Designing a minibinder against a Flavobacteriaceae DUF2147 domain-containing protein

Target, possibly a single domain of the protein: MKQLLLTFLCLITLISCAQNNDEIVGTWTVKNQYYEAEYEVVEYKGKFFGKIHYYNDGKNEYKGNNEKKDYFLTDVEKKGKKYINGKMYLPGGSYYEVIFTLKNKDKLEALMTVEGQPYKETWKRKKKK

Starting binder, a helical design of 83 residues: NLEDLTEEELLELIAEDPSAASEFARYSNIILAIYRIDRRIARLRRELAEGGGDAAAIEAEIAALEAELERYYEEYKKLQEEQ

The two are predicted to dock like this:
């Protein structure tokens, strides 16, 4: 009885460990009247980090892709259906705080606090062909 | 040299000390800095169009941000030429 229960608990634990991709993980695009960008969110040791693959605002274009390790987003923590405590770092040590809400599997809302003002932005999941 | 780190080593470093990201970001995330300045300018221009606040002060802040933006664009060009 106890040994069967322990075996069952171990199986449940193994199944949970095999499920390793949080829905925030992946590649996301944003396009608005000011710019277009592509970001990648990864998970590391229970937190989430973001790097930039592409940026274009009509004046400058950046094609960093996966090779540049351009991590700008750190310390995102999942809390229920929200992803809190995110920091979007700038050169010189400052950062903007960000909270993500996964509206559905393909729509990620970013709520940023920029100079004391809230700003919302929608990131759309980049689909594979 | 921090740029010599593997991706896993970098993630470990910034997971244990998030402020370290600003030292990596200094050269690799110039685009992110440009993005943030552009968003601030857009907000200030909307405030100006809506008649809020001190228009002269808002215009002065926009001009200062545009000058800072030009400095980031120049650094971005230098970084691309060094790659």
């Amino acid at each position: 009885m106890k040994q069967l229960l322990l075996t069952f608990l171990c199986l449940i634990t193994l199944i949970s460990c095999a499920q390793n991709n949080d829905e925030i993980v992946g590649t996301w695009t944003v396009k608005n009247q000011y710019y277009e960008a592509e970001y990648e969110v990864v998970e590391y040791k229970g937190k989430f980090f973001g790097k930039i693959h592409y940026y274009n605002d009509g004046k400058n274009e950046y094609k960093g892709n996966n090779e540049k390790k351009d991590y700008f987003l750190t310390d995102v923590e999942k809390k229920g259906k929200k992803y809190i405590n995110g920091k979007m770092y700038l050169p010189g040590g400052s950062y903007y705080e960000v909270i993500f809400t996964l509206k559905n599997k393909d729509k990620l809302e970013a709520l940023m606090t920029v100079e004391g003002q809230p700003y919302k932005e929608t990131w759309k999941r980049k689909k594979k062909k | 040299n921090l740029e010599d780190l593997t991706e896993e080593e970098l993630l470990e470093l910034i997971a244990e000390d998030p402020s370290a990201a600003s030292e990596f970001a200094r050269y690799s995330n110039i685009i992110l800095a440009i993005y943030r300045i552009d968003r601030r300018i857009a907000r200030l221009r909307r405030e100006l169009a809506e008649g809020g606040g001190d228009a002269a002060a808002i215009e002065a802040e926009i001009a200062a941000l545009e000058a800072e933006l030009e400095r980031y664009y120049e650094e971005y060009k230098k970084l691309q030429e060094e790659q």

The site lies on the target's strands and the loops and short helix around them. It is rich in tyrosines, with other hydrophobic side chains and scattered charges among them. All structures here are models, and every gain, loss or lack of effect is a computational estimate rather than a measurement. Mutations always refer to the binder, and each design is made from, and compared with, the best design so far. The starting binder has no reliably predicted position on the target.

The first design, R40K/A42R/Q80I, is predicted to make no real difference. It alters charges on helix 3 and adds a hydrophobic side chain to helix 4, but the binder still finds no definite placement, so there are no contacts to compare.

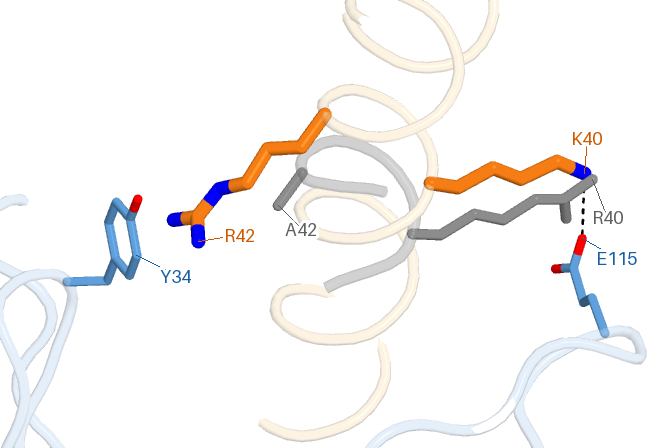
R40K and A42R with target Y34 and E115; in the close-ups, old side chains are gray, new ones orange and target residues blue. The close-ups each come from a single predicted structure, whose polar contacts are dashed; the description keeps to bonds found in a majority of the models.

L10M/I31P is computed to be neutral. Methionine keeps helix 1 hydrophobic, while proline restricts the backbone early in helix 3. The binding mode remains unresolved, which leaves little to learn about either position.

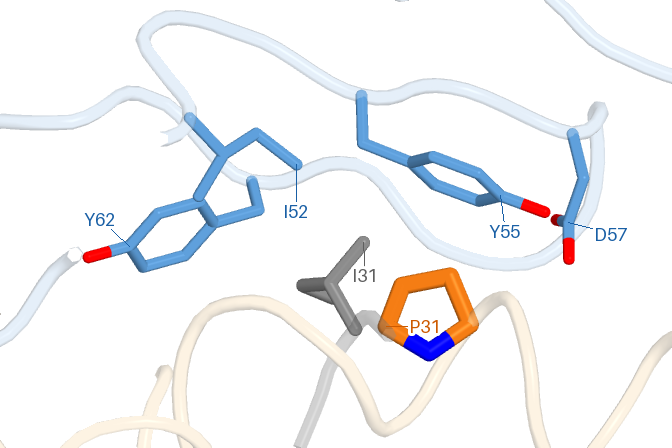
I31P with target I52, Y55, D57 and Y62.

For A15E/A42V/Y73F, the prediction is essentially no change. An added acid on helix 1, a branched side chain on helix 3 and the removal of a hydroxyl from helix 4 still yield no dependable complex. The starting sequence stays in place.

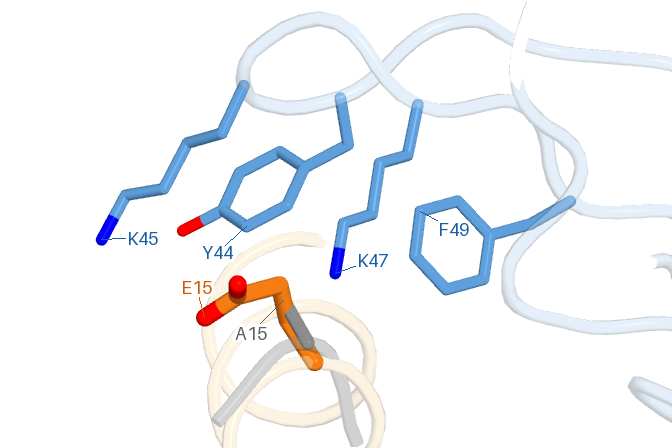
A15E with target Y44, K45, K47 and F49.

S28P/N29Q/R36F is predicted to be helpful and becomes the best design so far. The binder now has a defined position, with all three helix 3 residues touching the target. P28 rests on target I52 and D70, Q29 lies along Y89, L90 and P91, and F36 sits against Y96, M112 and V114. That last patch plausibly suits an aromatic ring better than a charged arginine, and proline fits well at the start of a helix, but the individual contributions cannot be separated.

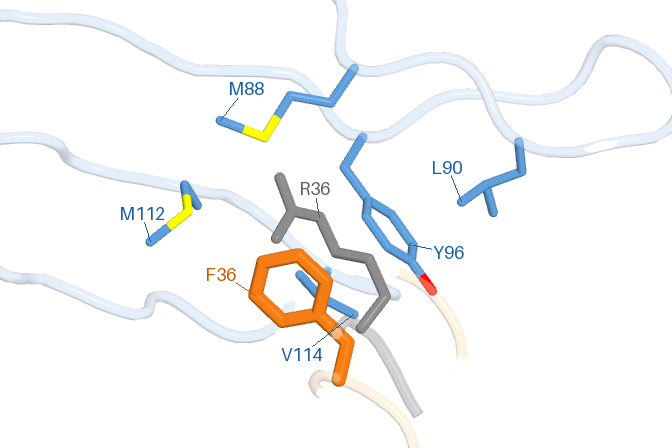
R36F with target M88, L90, Y96, M112 and V114.

I30P/R40W is computed to be unfavorable, and the defined placement disappears. In helix 3, I30 only grazes target P91, but R40 forms a salt bridge with target E115 that tryptophan cannot make. A second proline so near P28 may also distort the helix.

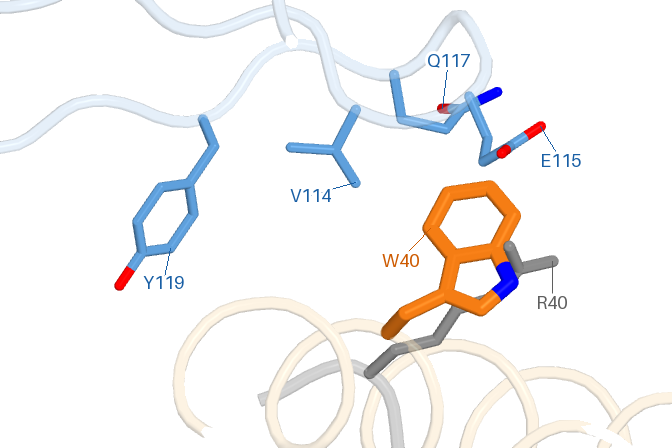
R40W with target V114, E115, Q117 and Y119.

I14R/F24M is predicted to be harmless, though no improvement. On helix 1, I14 lies against target F49, Y71 and T74, whereas arginine pairs with target D70. Loop residue 24 trades a faint contact with target K69 for one with D70. New charge pairing may roughly offset the lost hydrophobic packing, and neither mutation is kept.

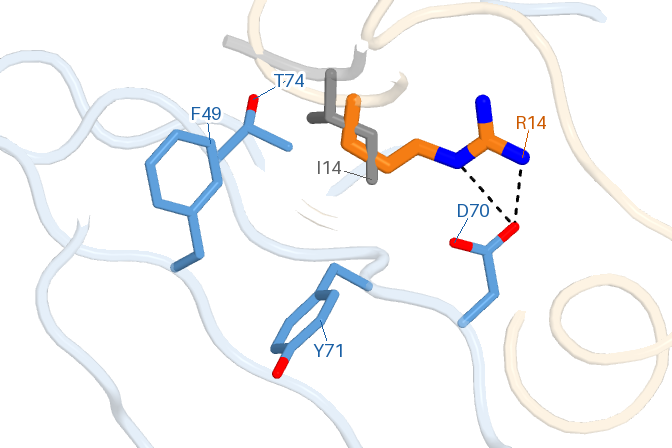
I14R with target F49, D70, Y71 and T74.

I14L/L32Y is computed to be strongly favorable, and both mutations are carried forward. The binder shifts, with L14 keeping the same partners as isoleucine. The larger change is in helix 3: L32 touches target F72, whereas Y32 nestles among target Y35, Y96, M112, Y119 and E121 and hydrogen-bonds to Y35 and E121. A ring with a polar tip seems well matched to this mixed pocket, although the tyrosine is not tested alone.

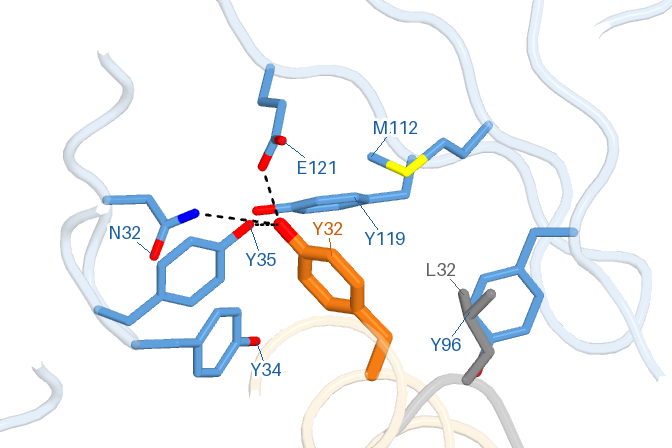
L32Y with target N32, Y34, Y35, Y96, M112, Y119 and E121, the old binder overlaid on the new pose.

Y27W/P28V is predicted to be very harmful. At the start of helix 3, Y27 contacts target Y55, N60 and Y62, and tryptophan retains only Y62. Valine keeps proline's contact with target I52 but exchanges Y35 and Y55 for F72. The binder moves and its L5 and L10 leave target K69, suggesting that this corner helps position the whole interface.

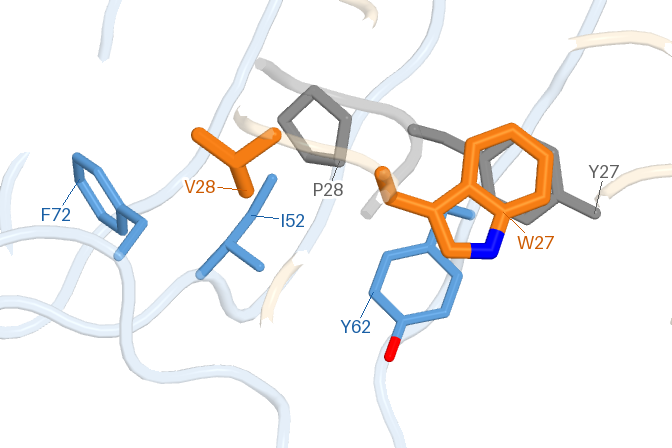
P28V and Y27W with target I52, Y62 and F72, the old binder overlaid on the new pose.

The combination I31H/Y32L/E68R is computed to be unfavorable. H31 touches target Y34 just as isoleucine does. On helix 4, R68 replaces a like-charge approach to target E115 with a salt bridge. However, L32 loses the tyrosine's hydrogen bonds and its contacts with target Y96 and M112, which probably outweighs the better charge match.

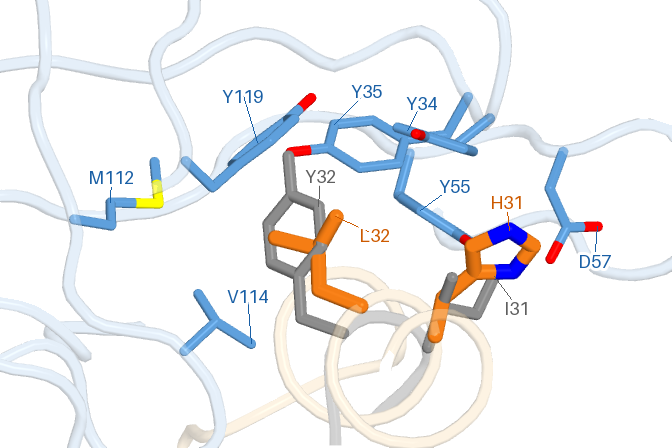
Y32L and I31H with target Y34, Y35, Y55, D57, M112, V114 and Y119.

L10N/P28S is predicted to do considerable harm. On helix 1, N10 gains a hydrogen bond to the backbone of target K68 but gives up leucine's contact with Y71. S28 merely brushes target I52 and F72, where proline fits against Y35, I52 and Y55. Both changes put polar groups in place of nonpolar packing, a likely reason for the decline.

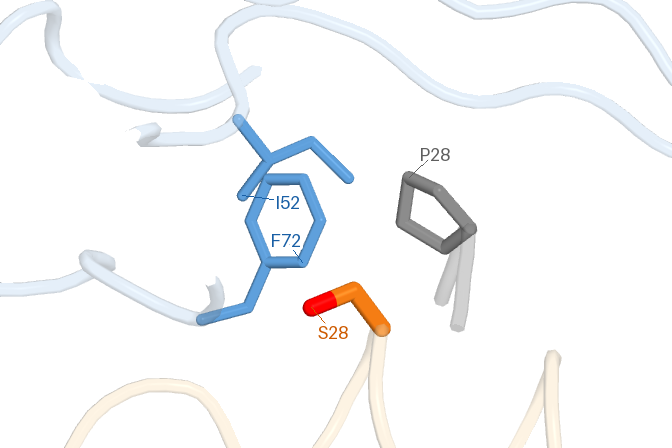
P28S with target I52 and F72, the old binder overlaid on the new pose.

With L11S/A21N/R26Q, the computed effect is strongly unfavorable, and no reliable complex remains. Serine is too small to replace L11 of helix 1 against target V42, Y44, F49 and Y71. Asparagine adds polarity where A21 of helix 2 meets target F72 and Y89. Glutamine removes the loop's salt bridge from R26 to target D70. Any of these could be responsible.

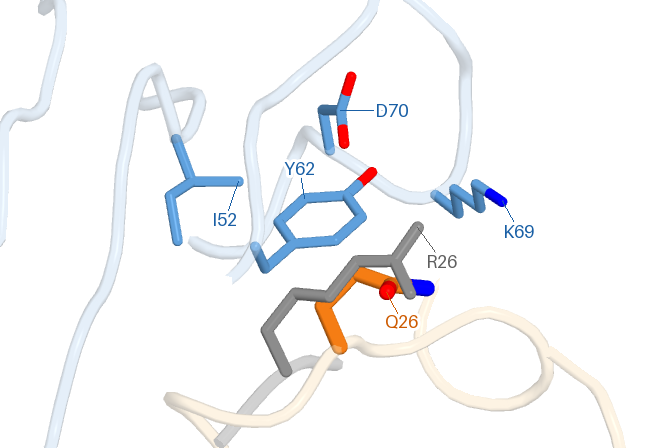
R26Q with target I52, Y62, K69 and D70.

E8H/A15G/I30V is predicted to be severely harmful, leaving the binder without a settled position. Beforehand, E8 touches target Y44, A15 skims F49 and I30 rests on P91. These modest contacts hardly explain so large an effect, though glycine might destabilize the end of helix 1.

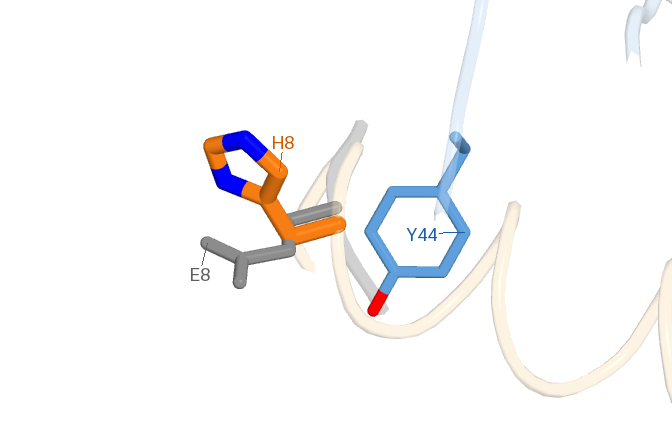
E8H with target Y44.

F24Y/Y32F is computed to be unfavorable. The binder shifts, and loop residue 24 moves from target K69, D70 and Y71 to K68. Without its hydroxyl, F32 cannot hydrogen-bond to target Y35 and E121, and it settles against Y39, F72 and M88 instead. Taken with the leucine variant, this suggests that the pocket needs tyrosine's polar tip as well as its ring.

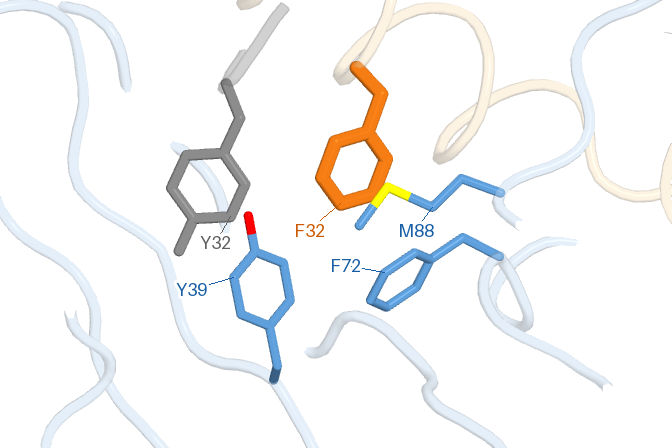
Y32F with target Y39, F72 and M88, the old binder overlaid on the new pose.

The prediction for P28N/Y35F is that it is very harmful. N28 touches target I52 and F72 but loses proline's contacts with target Y35 and Y55. Further along helix 3, binder residue 35 moves from target Y34 to target Y35 and Y119. Valine, serine and asparagine at 28 all accompany large losses, so proline's shape and rigidity probably matter, although each comes with another mutation.

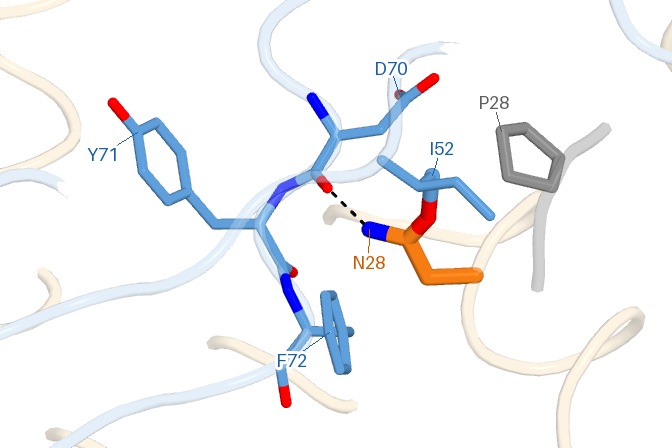
P28N with target I52, D70, Y71 and F72, the old binder overlaid on the new pose.

Q29F/I31K/E68R is computed to be highly unfavorable. F29 packs against target F72, M88 and Y96, but the backbone hydrogen bond linking Q29 to Y96 is gone. K31 leaves target Y34 for D57. R68 again pairs with target E115, while binder R26 loses its salt bridge to D70. The added aromatic packing and charge pair apparently do not make up for these losses.

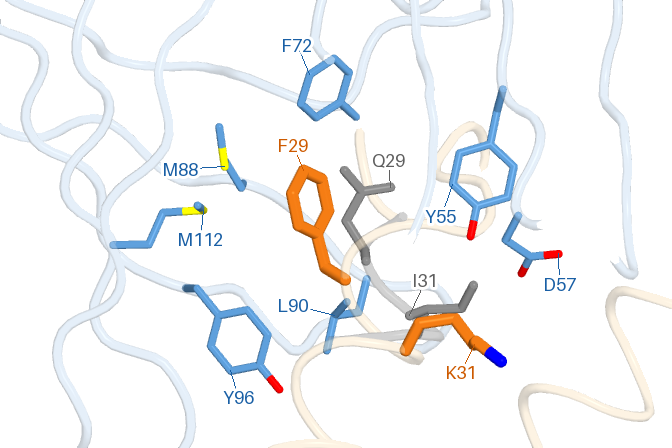
Q29F and I31K with target Y55, D57, F72, M88, L90, Y96 and M112.

I31H/E75M/Q80N is predicted to be very helpful and becomes the best design so far. Where isoleucine touches target Y34, H31 lies against target Y35 and Y55 and hydrogen-bonds to Y55. On helix 4, M75 keeps the contact with target P91, arguably a better neighbor for methionine than for an acid, and N80 keeps the hydrogen bond to N60. Binder Q29 also gains a hydrogen bond to the backbone of target Y89. Histidine makes no Y55 contact in the earlier design with L32, so its value may depend on its neighbors.

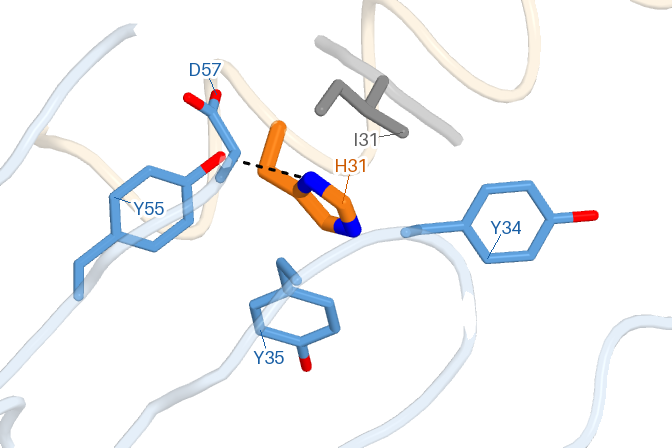
I31H with target Y34, Y35, Y55 and D57.

L14I/Q29F/H31P is computed to be strongly unfavorable. Residue 14 keeps its partners. F29 adds packing on target M88 but cannot reproduce glutamine's hydrogen bond to the Y89 backbone. P31 still touches target Y55, without histidine's hydrogen bond or its contact with target Y35. Lost polar anchoring and a possibly strained helix are plausible causes.

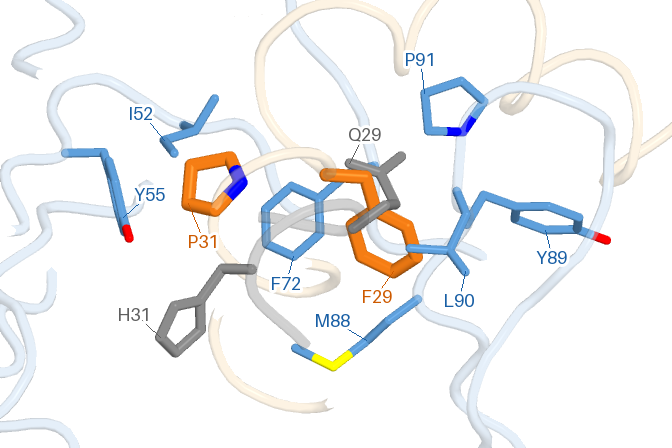
Q29F and H31P with target I52, Y55, F72, M88, Y89, L90 and P91.

E9Q/R40Q is predicted to be harmful. Residue 9 on helix 1 has no consistent target contact in either form. Q40 only grazes target V114 and E115, so the loss of arginine's salt bridge to E115 is the likelier explanation.

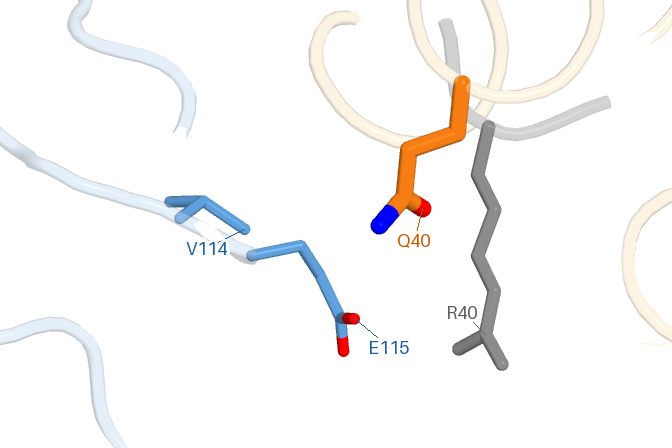
R40Q with target V114 and E115.

The best design overall is the one that introduces I31H/E75M/Q80N, and it also carries S28P/N29Q/R36F and I14L/L32Y. It is predicted to be far better than the start, with a confidently modelled interface.

Its sequence: NLEDLTEEELLELLAEDPSAASEFARYPQIHYAIYFIDRRIARLRRELAEGGGDAAAIEAEIAALEAELERYYEMYKKLNEEQ

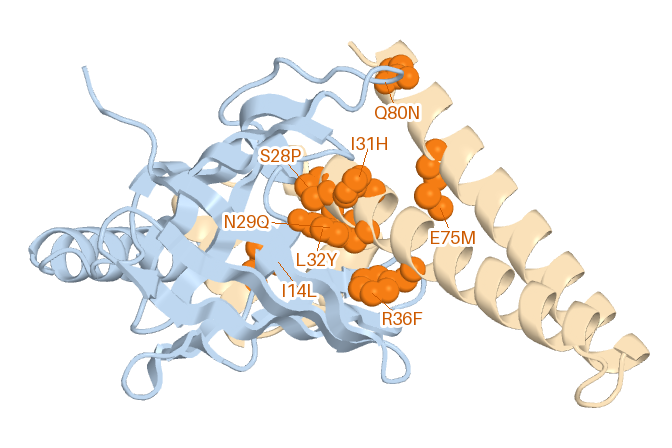
The final complex, with the target pale blue, the binder pale orange and side chains that differ from the start as orange spheres.

For this target, the predictions favor an interface centered on helix 3, with nonpolar packing held in place by polar contacts. They favor proline at 28 against target Y39, I52 and F72, glutamine at 29 reaching the Y89 backbone, and histidine at 31 beside Y55. Position 32 does best with tyrosine, hydrogen-bonded to target Y35 and E121, and an aromatic ring at 36 covers target Y96, M112, V114 and Y119. On helix 1, leucines at 10, 11 and 14 suit the patch around target F49 and Y71. Arginines at 26 and 40 complement target D70 and E115, while M75 and N80 on helix 4 meet P91 and N60.

The predictions argue against replacing P28, removing the hydroxyl at 32, putting phenylalanine at 29, placing small polar residues at 10 or 11, neutralizing R26 or R40, and adding proline at 30 or 31. Because the mutations are tested in groups, these preferences are inferences, best supported at 28, 29, 32 and 40, where several designs agree.